Side chains at the interface of a minibinder and a CYTH domain

The surface we are looking at belongs to a CYTH domain-containing protein from a Gemmatimonadota bacterium. The binder covers an exposed strand where glutamates alternate with valines, the strands and loops beside it, and one face of a short helix.

Here is the target: MGWEIERRFLVRVPEKRWPRAEEGHHLKQGYVRHGDPSVRIRTGEPRGPVLTCKSGSGVRRSEVEVVVTEEVAAALFEAAGDHVLEKVRFPIGAWTVDRFLGDLDGLALLEIELDAEDEPLPEPPAGVAVLREVTDDKRFVSGRLAALEPGERRKLVKKAYKEVDE

And here is the starting binder, 75 residues long: ENYKLRFSIAYMEKKGLHTYEERVKYLNEKKKEAQEIIASLEVSPKLKKKLYDDLRKQVTLIDKELKKIDKEKKQ

In silico complex, binder last:
């Protein structure tokens, strides 16, 4: 078995419960190619800038990561144009909590990678209110978020939380 | 550490690749996949060359680590 199994949740974190930003990883992601394969450049990881290529239109048969130079990353962000998003990622135990920035401000997602689909989930991190599982909700796929115009990003965030509030 | 590197030795272990030969075969398959994806990008030839160079350097580093592990196992 070599498949990546990931579950994602829409969450709410009170402002005072967020860790300090320096305790997380400030990630900037640009999407050079949408769809299959998807091609993303990400900066902010300790290992340096990473190009990620995913092929898997319903089948995750291939994921390739290439650590690149800062010069290459800058050129890839130029190619991505406006299809860019930023977030701070907080690793907390088996979980990651992503706090989105900019036009996605207010959006928070909780993610976990599992070894099996039916694996019981550990308790969510303290201070994180889990609202709804969005694993299969394509609106929250990062490439799709990055493809939205700024106003549409803000509308998506507002709508997502309105839906769970009723 | 929540960052994933598909070329990582930990990931090869998770896939059930335990011998040097299996891991090198996997590494070369992933290198080829990366090369094909880089070739498909709508970016300048200069940028593609730099991407191929970065890929080659990364593959070389991983292969070096695989050889080190293999030699330590045989000692």
């Amino acid at each position: 078995m070599g498949w990546e199994i990931e579950r994602r949740f829409l969450v709410r974190v009170p402002e005072k419960r967020w860790p300090r930003a320096e305790e997380g990883h400030h990630l900037k992601q640009g999407y050079v190619r949408h769809g299959d394969p998807s091609v993303r450049i990400r900066t902010g990881e300790p290992r340096g800038p990473v190009l990620t290529c995913k092929s898997g239109s319903g089948v995750r048969r291939s994921e390739v990561e290439v650590v690149v130079t800062e010069e290459v990353a800058a050129a890839l962000f130029e190619a991505a144009g406006d299809h860019v998003l930023e977030k701070v990622r907080f690793p907390i135990g088996a979980w990651t909590v992503d706090r989105f920035l900019g036009d996605l401000d207010g959006l928070a997602l909780l993610e976990i990678e599992l070894d099996a689909e039916d694996e019981p989930l550990p308790e969510p991190p303290a201070g994180v209110a889990v609202l709804r599982e969005v694993t299969d909700d394509k609106r929250f796929v990062s490439g799709r978020l990055a493809a939205l115009e700024p106003g549409e990003r803000r509308k998506l965030v507002k709508k997502a939380y309105k839906e769970v509030d009723e | 550490e929540n960052y994933k590197l598909r070329f990582s030795i930990a990931y090869m272990e998770k896939k059930g690749l335990h011998t040097y030969e299996e891991r090198v075969k996997y590494l070369n398959e992933k290198k080829k996949e990366a090369q094909e994806i880089i070739a498909s990008l709508e970016v300048s030839p200069k940028l593609k060359k730099k991407l191929y160079d970065d890929l080659r350097k990364q593959v070389t580093l991983i292969d070096k680590e695989l050889k080190k592990i293999d030699k330590e196992k045989k000692q």

Every structure and effect we discuss is computed, and none has been confirmed by experiment. Each variant is compared with the parent sequence, meaning the best design up to that point.

(1) In terms of binding the target, p.Leu47Lys + p.Lys50Arg presumably makes the binder far inferior to the parent sequence. In the parent's third helix, Leu47 rests on target Val72, Ala75 and Leu76, while Lys50 pairs with target Glu71. The variant has no reliable docked position. Placing a charge on that hydrophobic patch is a plausible cause, but we cannot separate the two mutations.

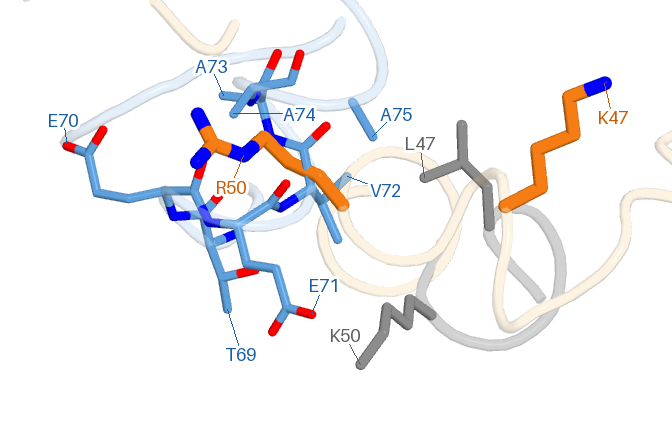
Here p.Leu47Lys + p.Lys50Arg is overlaid on the parent's pose near target Glu71, Val72 and Ala75, with old side chains gray, new ones orange and target residues blue. Here and below, any dashes link polar atoms that lie close in one sampled model; some don't hold up in repeat predictions, and the text doesn't count them.

(2) The complex between the target and the p.Lys4Arg + p.Leu47Ala variant is predicted to hold together much less tightly than the parent's. Binder Lys4, in the N-terminal loop, makes a backbone hydrogen bond to target Arg47 and a salt bridge to target Glu113. Again the docking is uncertain. Arginine keeps the charge, whereas alanine gives up most of leucine's bulk, so suspicion falls on position 47, without proof.

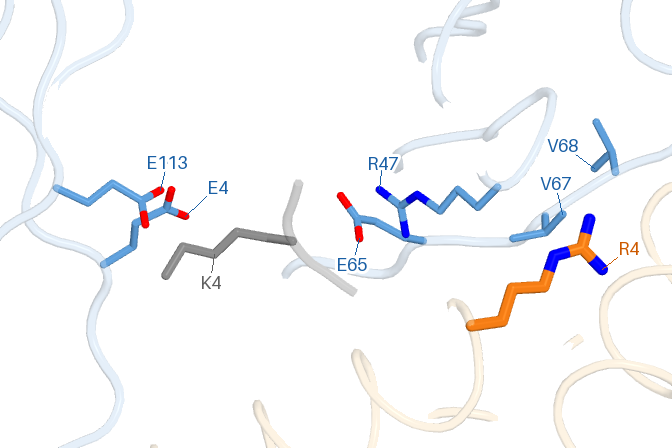
We see p.Lys4Arg overlaid on the parent's pose, near target Arg47, Glu65 and Glu113.

(3) The binder is changed by p.Glu29Ser + p.Asp54His. What follows for predicted binding is enhancement. Position 29, in the second helix, has no lasting target contact before or after. In the third helix, Asp54 lies against target Val68 and hydrogen-bonds to the backbone of target Thr69; histidine packs against both. Its largely neutral ring may suit a valine better than a carboxylate does, although the pair shares the credit here. Both mutations enter the parent sequence.

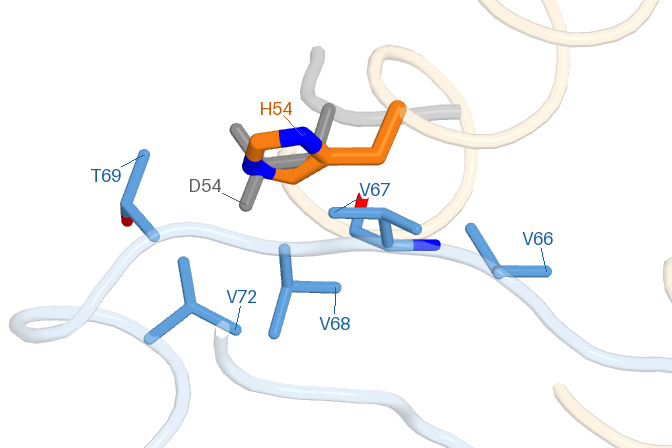
This is p.Asp54His beside target Val68 and Thr69.

(4) If the binder undergoes p.Lys30Gln, its complex with the target is expected to form far less readily. From the second helix, Lys30 hydrogen-bonds to target Ser62 and the backbone of Glu63, and lies across Val64. Glutamine only grazes the last two. Being shorter and uncharged, it probably cannot replace lysine on this acidic surface.

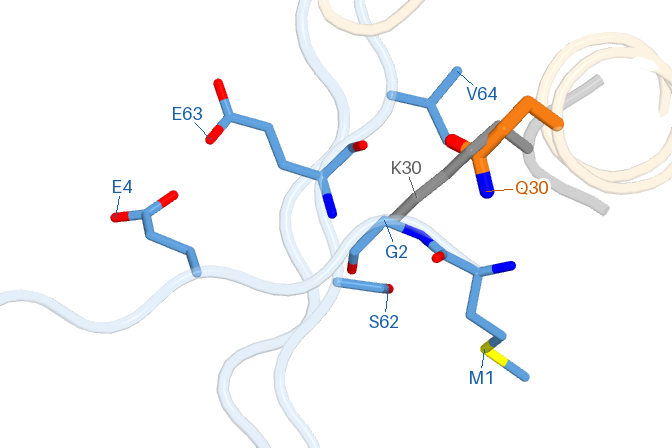
This is p.Lys30Gln near target Ser62, Glu63 and Val64.

(5) Grafting p.Glu33Phe onto the parent sequence improves its modelled grip on the target. Glu33, a turn further along that helix, hydrogen-bonds to target Ser55 and Ser62 and touches Val64. Phenylalanine gives up those bonds but spreads over target Cys53, Lys54, Ser55, Ser62, Glu63 and Val64. Covering this stretch of two strands with a ring is apparently worth more than the polar contacts. We carry it forward.

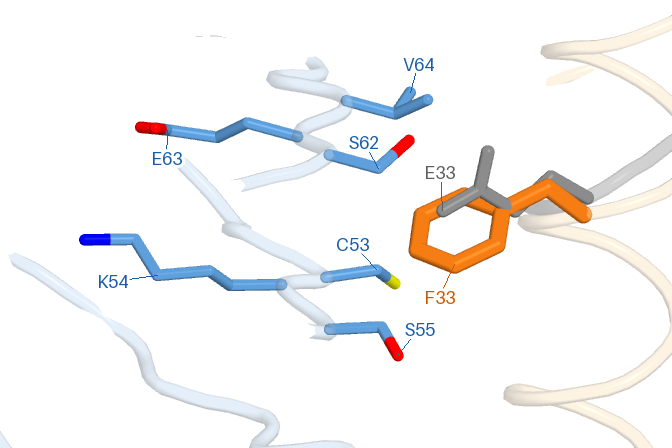
We see p.Glu33Phe with target Cys53, Lys54, Ser55 and Val64.

(6) Swapping in p.His54Asp should leave the binder a much weaker partner for the target. His54 now packs against target Val68 and hydrogen-bonds to the backbone of Val67; aspartate keeps only the packing. Further away, binder Lys14 loses its salt bridge to target Asp115. This reversal isolates position 54, and tells us that histidine itself matters, perhaps partly because it spares an acidic target another negative charge.

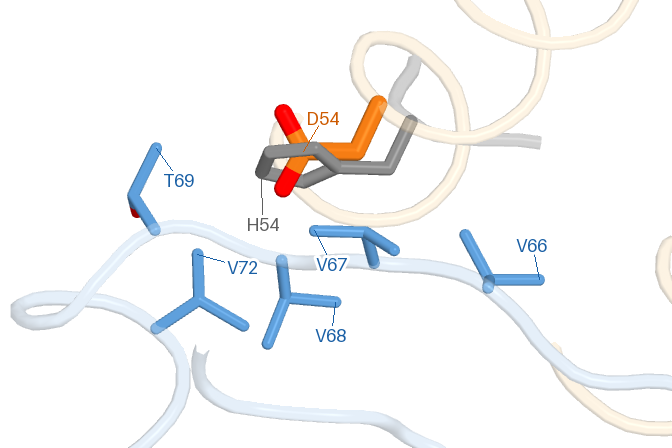
This is p.His54Asp beside target Val67 and Val68.

(7) With p.Leu17Met + p.Lys30Leu, the binder is presumably inferior to its parent at binding the target. Loop position 17 makes no steady contact with either side chain. Lys30 in this parent has a salt bridge to target Glu4 and hydrogen bonds to Ser62 and the backbones of Gly2 and Glu63. Leucine retains just the packing on target Val64. As with glutamine, the missing amine is the likely explanation.

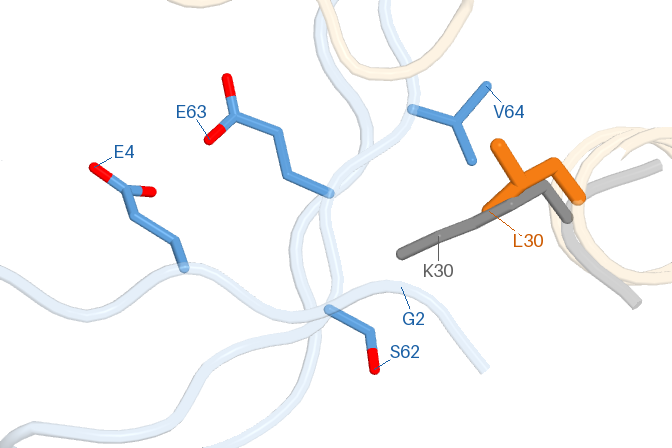
Here is p.Lys30Leu among target Gly2, Glu4, Ser62 and Val64.

(8) The p.Arg6Lys + p.Ile37Leu variant is computed to bind the target more tightly than its parent. In the N-terminal loop, lysine preserves arginine's salt bridges to target Glu63 and Glu113 and its backbone bond to Glu65, but drops the bridge to Glu6. In the second helix, leucine keeps isoleucine's contacts with target Pro37 and Cys53 and also reaches Val39. A snugger hydrophobic fit could explain the gain, though neither mutation is tested alone. Both join the parent sequence.

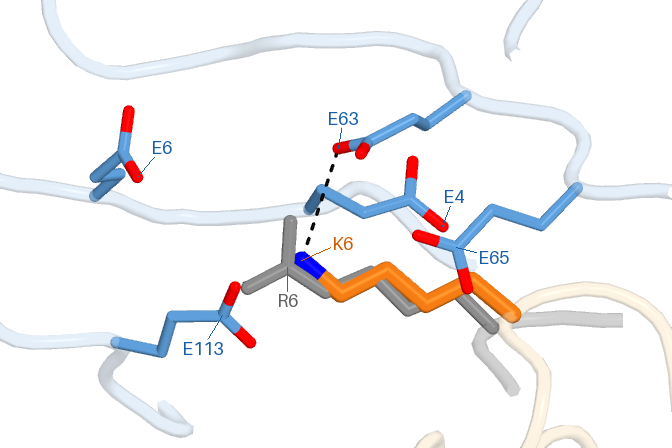
This is p.Arg6Lys among target Glu6, Glu63, Glu65 and Glu113.

(9) We change the binder by p.Phe33Glu, and the predicted consequence is severe impairment. The parent's ring covers target Cys53, Lys54, Ser55 and Val64; with glutamate, no dependable pose emerges. Earlier designs do dock with glutamate here, so this suggests a preference for the ring rather than an absolute requirement.

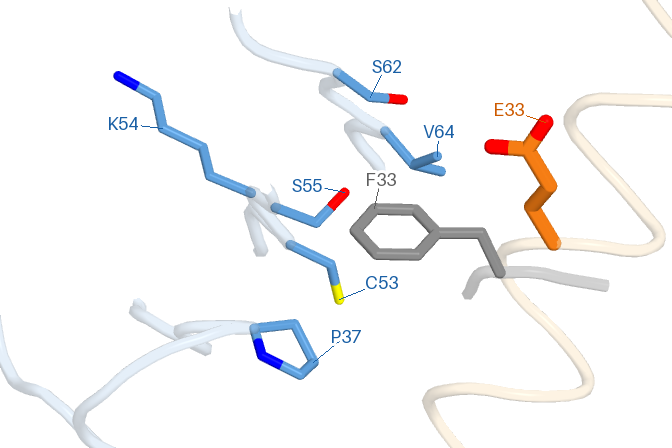
We see p.Phe33Glu with target Cys53, Lys54, Ser55 and Val64.

(10) If the binder takes on p.Leu5Glu + p.His54Asp, we expect its complex to form much less readily. Leu5, in the N-terminal loop, nestles against target Arg47, Glu65 and Val67, and His54 against target Val68. The variant's placement is unresolved. An acid next to Glu65 may be repelled, but aspartate at 54 could account for the loss by itself.

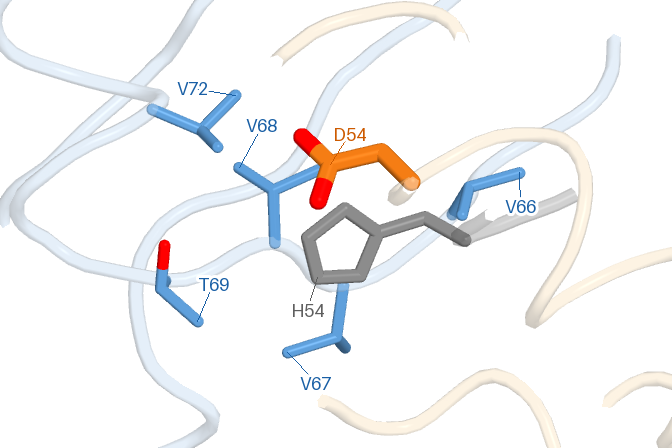
Here p.His54Asp is overlaid on the parent's pose, beside target Val68 and Thr69.

(11) Grafting p.Phe33Glu + p.His54Asp onto the parent sequence greatly loosens its predicted grip. The binder trades both rings, one over target Cys53 and Val64 and one over target Val68, for carboxylates, and no trustworthy pose remains. That agrees with each reversal made singly.

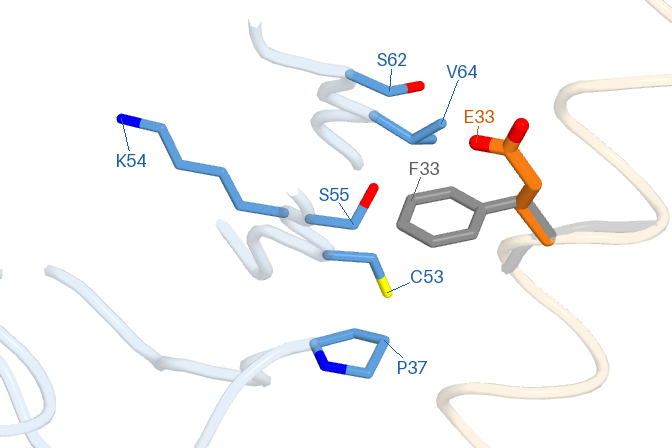
Here p.Phe33Glu is overlaid on the parent's pose, near target Cys53, Ser55 and Val64.

(12) Swapping in p.Lys4Tyr + p.His54Asp is predicted to leave a far weaker binder. Lys4 now holds target Arg47 through a backbone bond, which tyrosine could in principle keep. But the variant cannot be placed with confidence, and with the histidine gone from target Val68, we learn little about tyrosine.

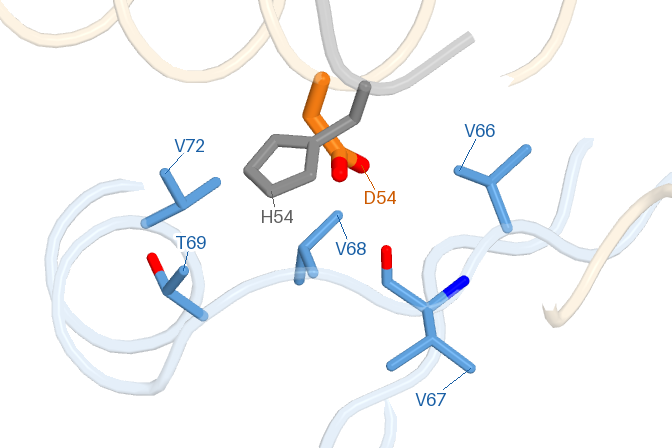
The parent's pose carries an overlay of p.His54Asp near target Val67 and Val68.

(13) For binding the target, p.Phe33Glu + p.Ile69Leu presumably ranks below the parent sequence. Glu33 hydrogen-bonds to target Ser62 and touches Val64, but the ring's cover of Cys53, Lys54 and Ser55 is gone. Binder Lys30 also loses its bridge to target Glu4. Position 69, in the third helix, stays clear of the target, and the contacts do not explain why this loss is milder than with p.Phe33Glu alone.

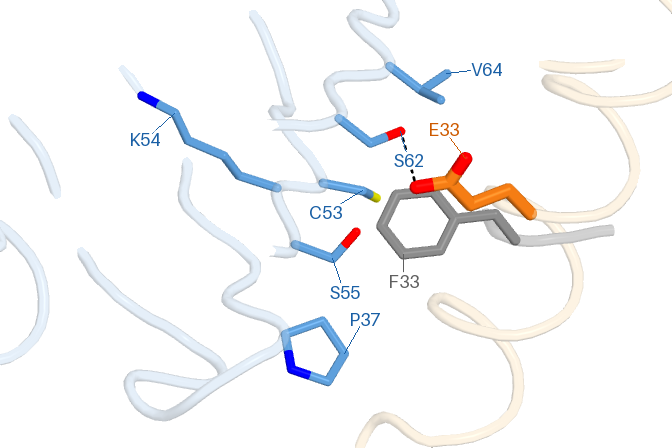
This is p.Phe33Glu near target Cys53, Ser62 and Val64.

(14) The p.Ile38Val + p.His54Asp variant is modelled as binding much less tightly than its parent. Ile38, in the second helix, has no regular contact with the target, and the variant gives no firm pose to inspect. Removing the histidine from target Val68 is the simpler explanation.

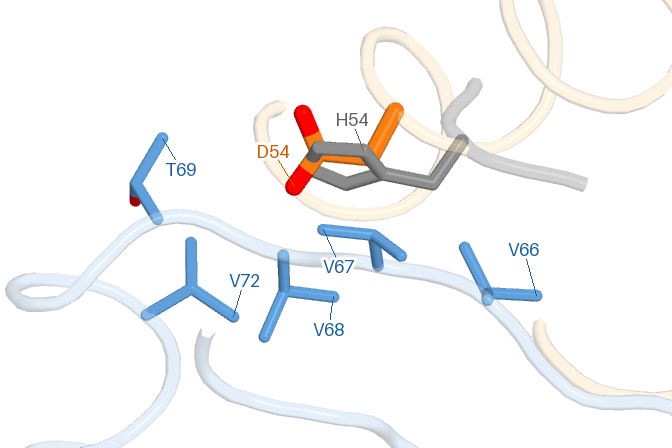
We see p.His54Asp with target Val66, Val68 and Thr69.

(15) The binder receives p.His54Asp + p.Lys73Arg. What follows, by prediction, is a large impairment. Where histidine packs against target Val68, aspartate merely brushes that residue and its neighbours. Position 73, far along the third helix, makes no stable contact either way, so the evidence again points to 54.

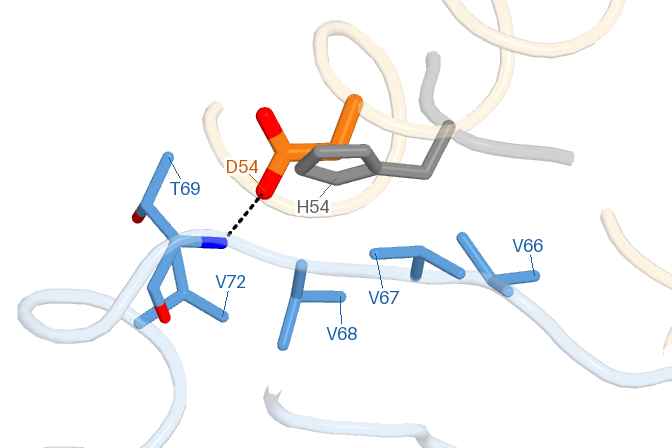
Here is p.His54Asp near target Val66, Val67, Val68, Thr69 and Val72.

(16) Should the binder undergo p.Lys30Gln + p.His54Asp, its complex is expected to form far less readily. These mutations remove the lysine that engages target Glu4 and Ser62 and the ring on target Val68, and the docking becomes unreliable. Each is already costly alone, so both probably contribute.

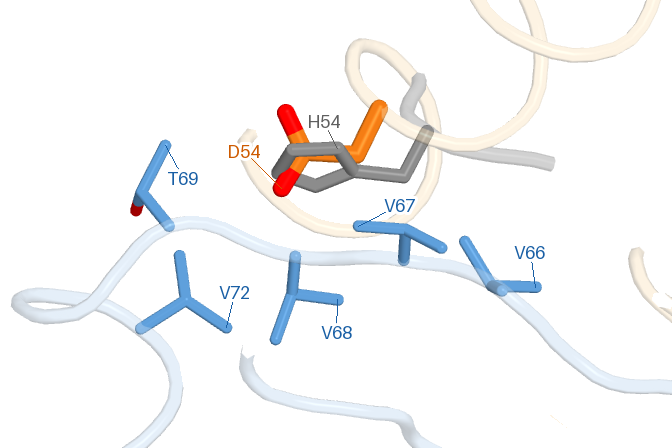
This is p.His54Asp alongside target Val68 and Thr69.

The best design overall is therefore variant 8, which differs from the start by p.Arg6Lys + p.Glu29Ser + p.Glu33Phe + p.Ile37Leu + p.Asp54His. Its interface is modelled with confidence, and it is predicted to bind far better than the starting binder.

Its sequence is: ENYKLKFSIAYMEKKGLHTYEERVKYLNSKKKFAQELIASLEVSPKLKKKLYDHLRKQVTLIDKELKKIDKEKKQ

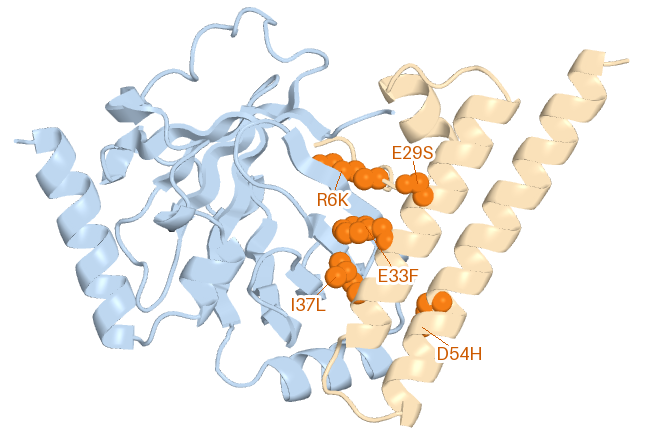
In the whole final complex, the target is pale blue, the binder pale orange, and side chains differing from the start are orange spheres.

So what does this target want? The predictions most clearly favor three binder residues: phenylalanine at 33 over target Cys53 and Val64, histidine at 54 against target Val68, and lysine at 30 reaching target Glu4 and Ser62. With less direct evidence, they favor leucine at 37 on target Pro37 and Val39, leucine at 47 on target Ala75 and Leu76, and a positive side chain at 6 between target Glu63 and Glu113. They argue against returning acids to 33 or 54, against neutral glutamine or leucine at 30, and, more tentatively, against a small or charged residue at 47. The favored binder lays rings and leucines on the hydrophobic patches and offers positive charges to the glutamates around them.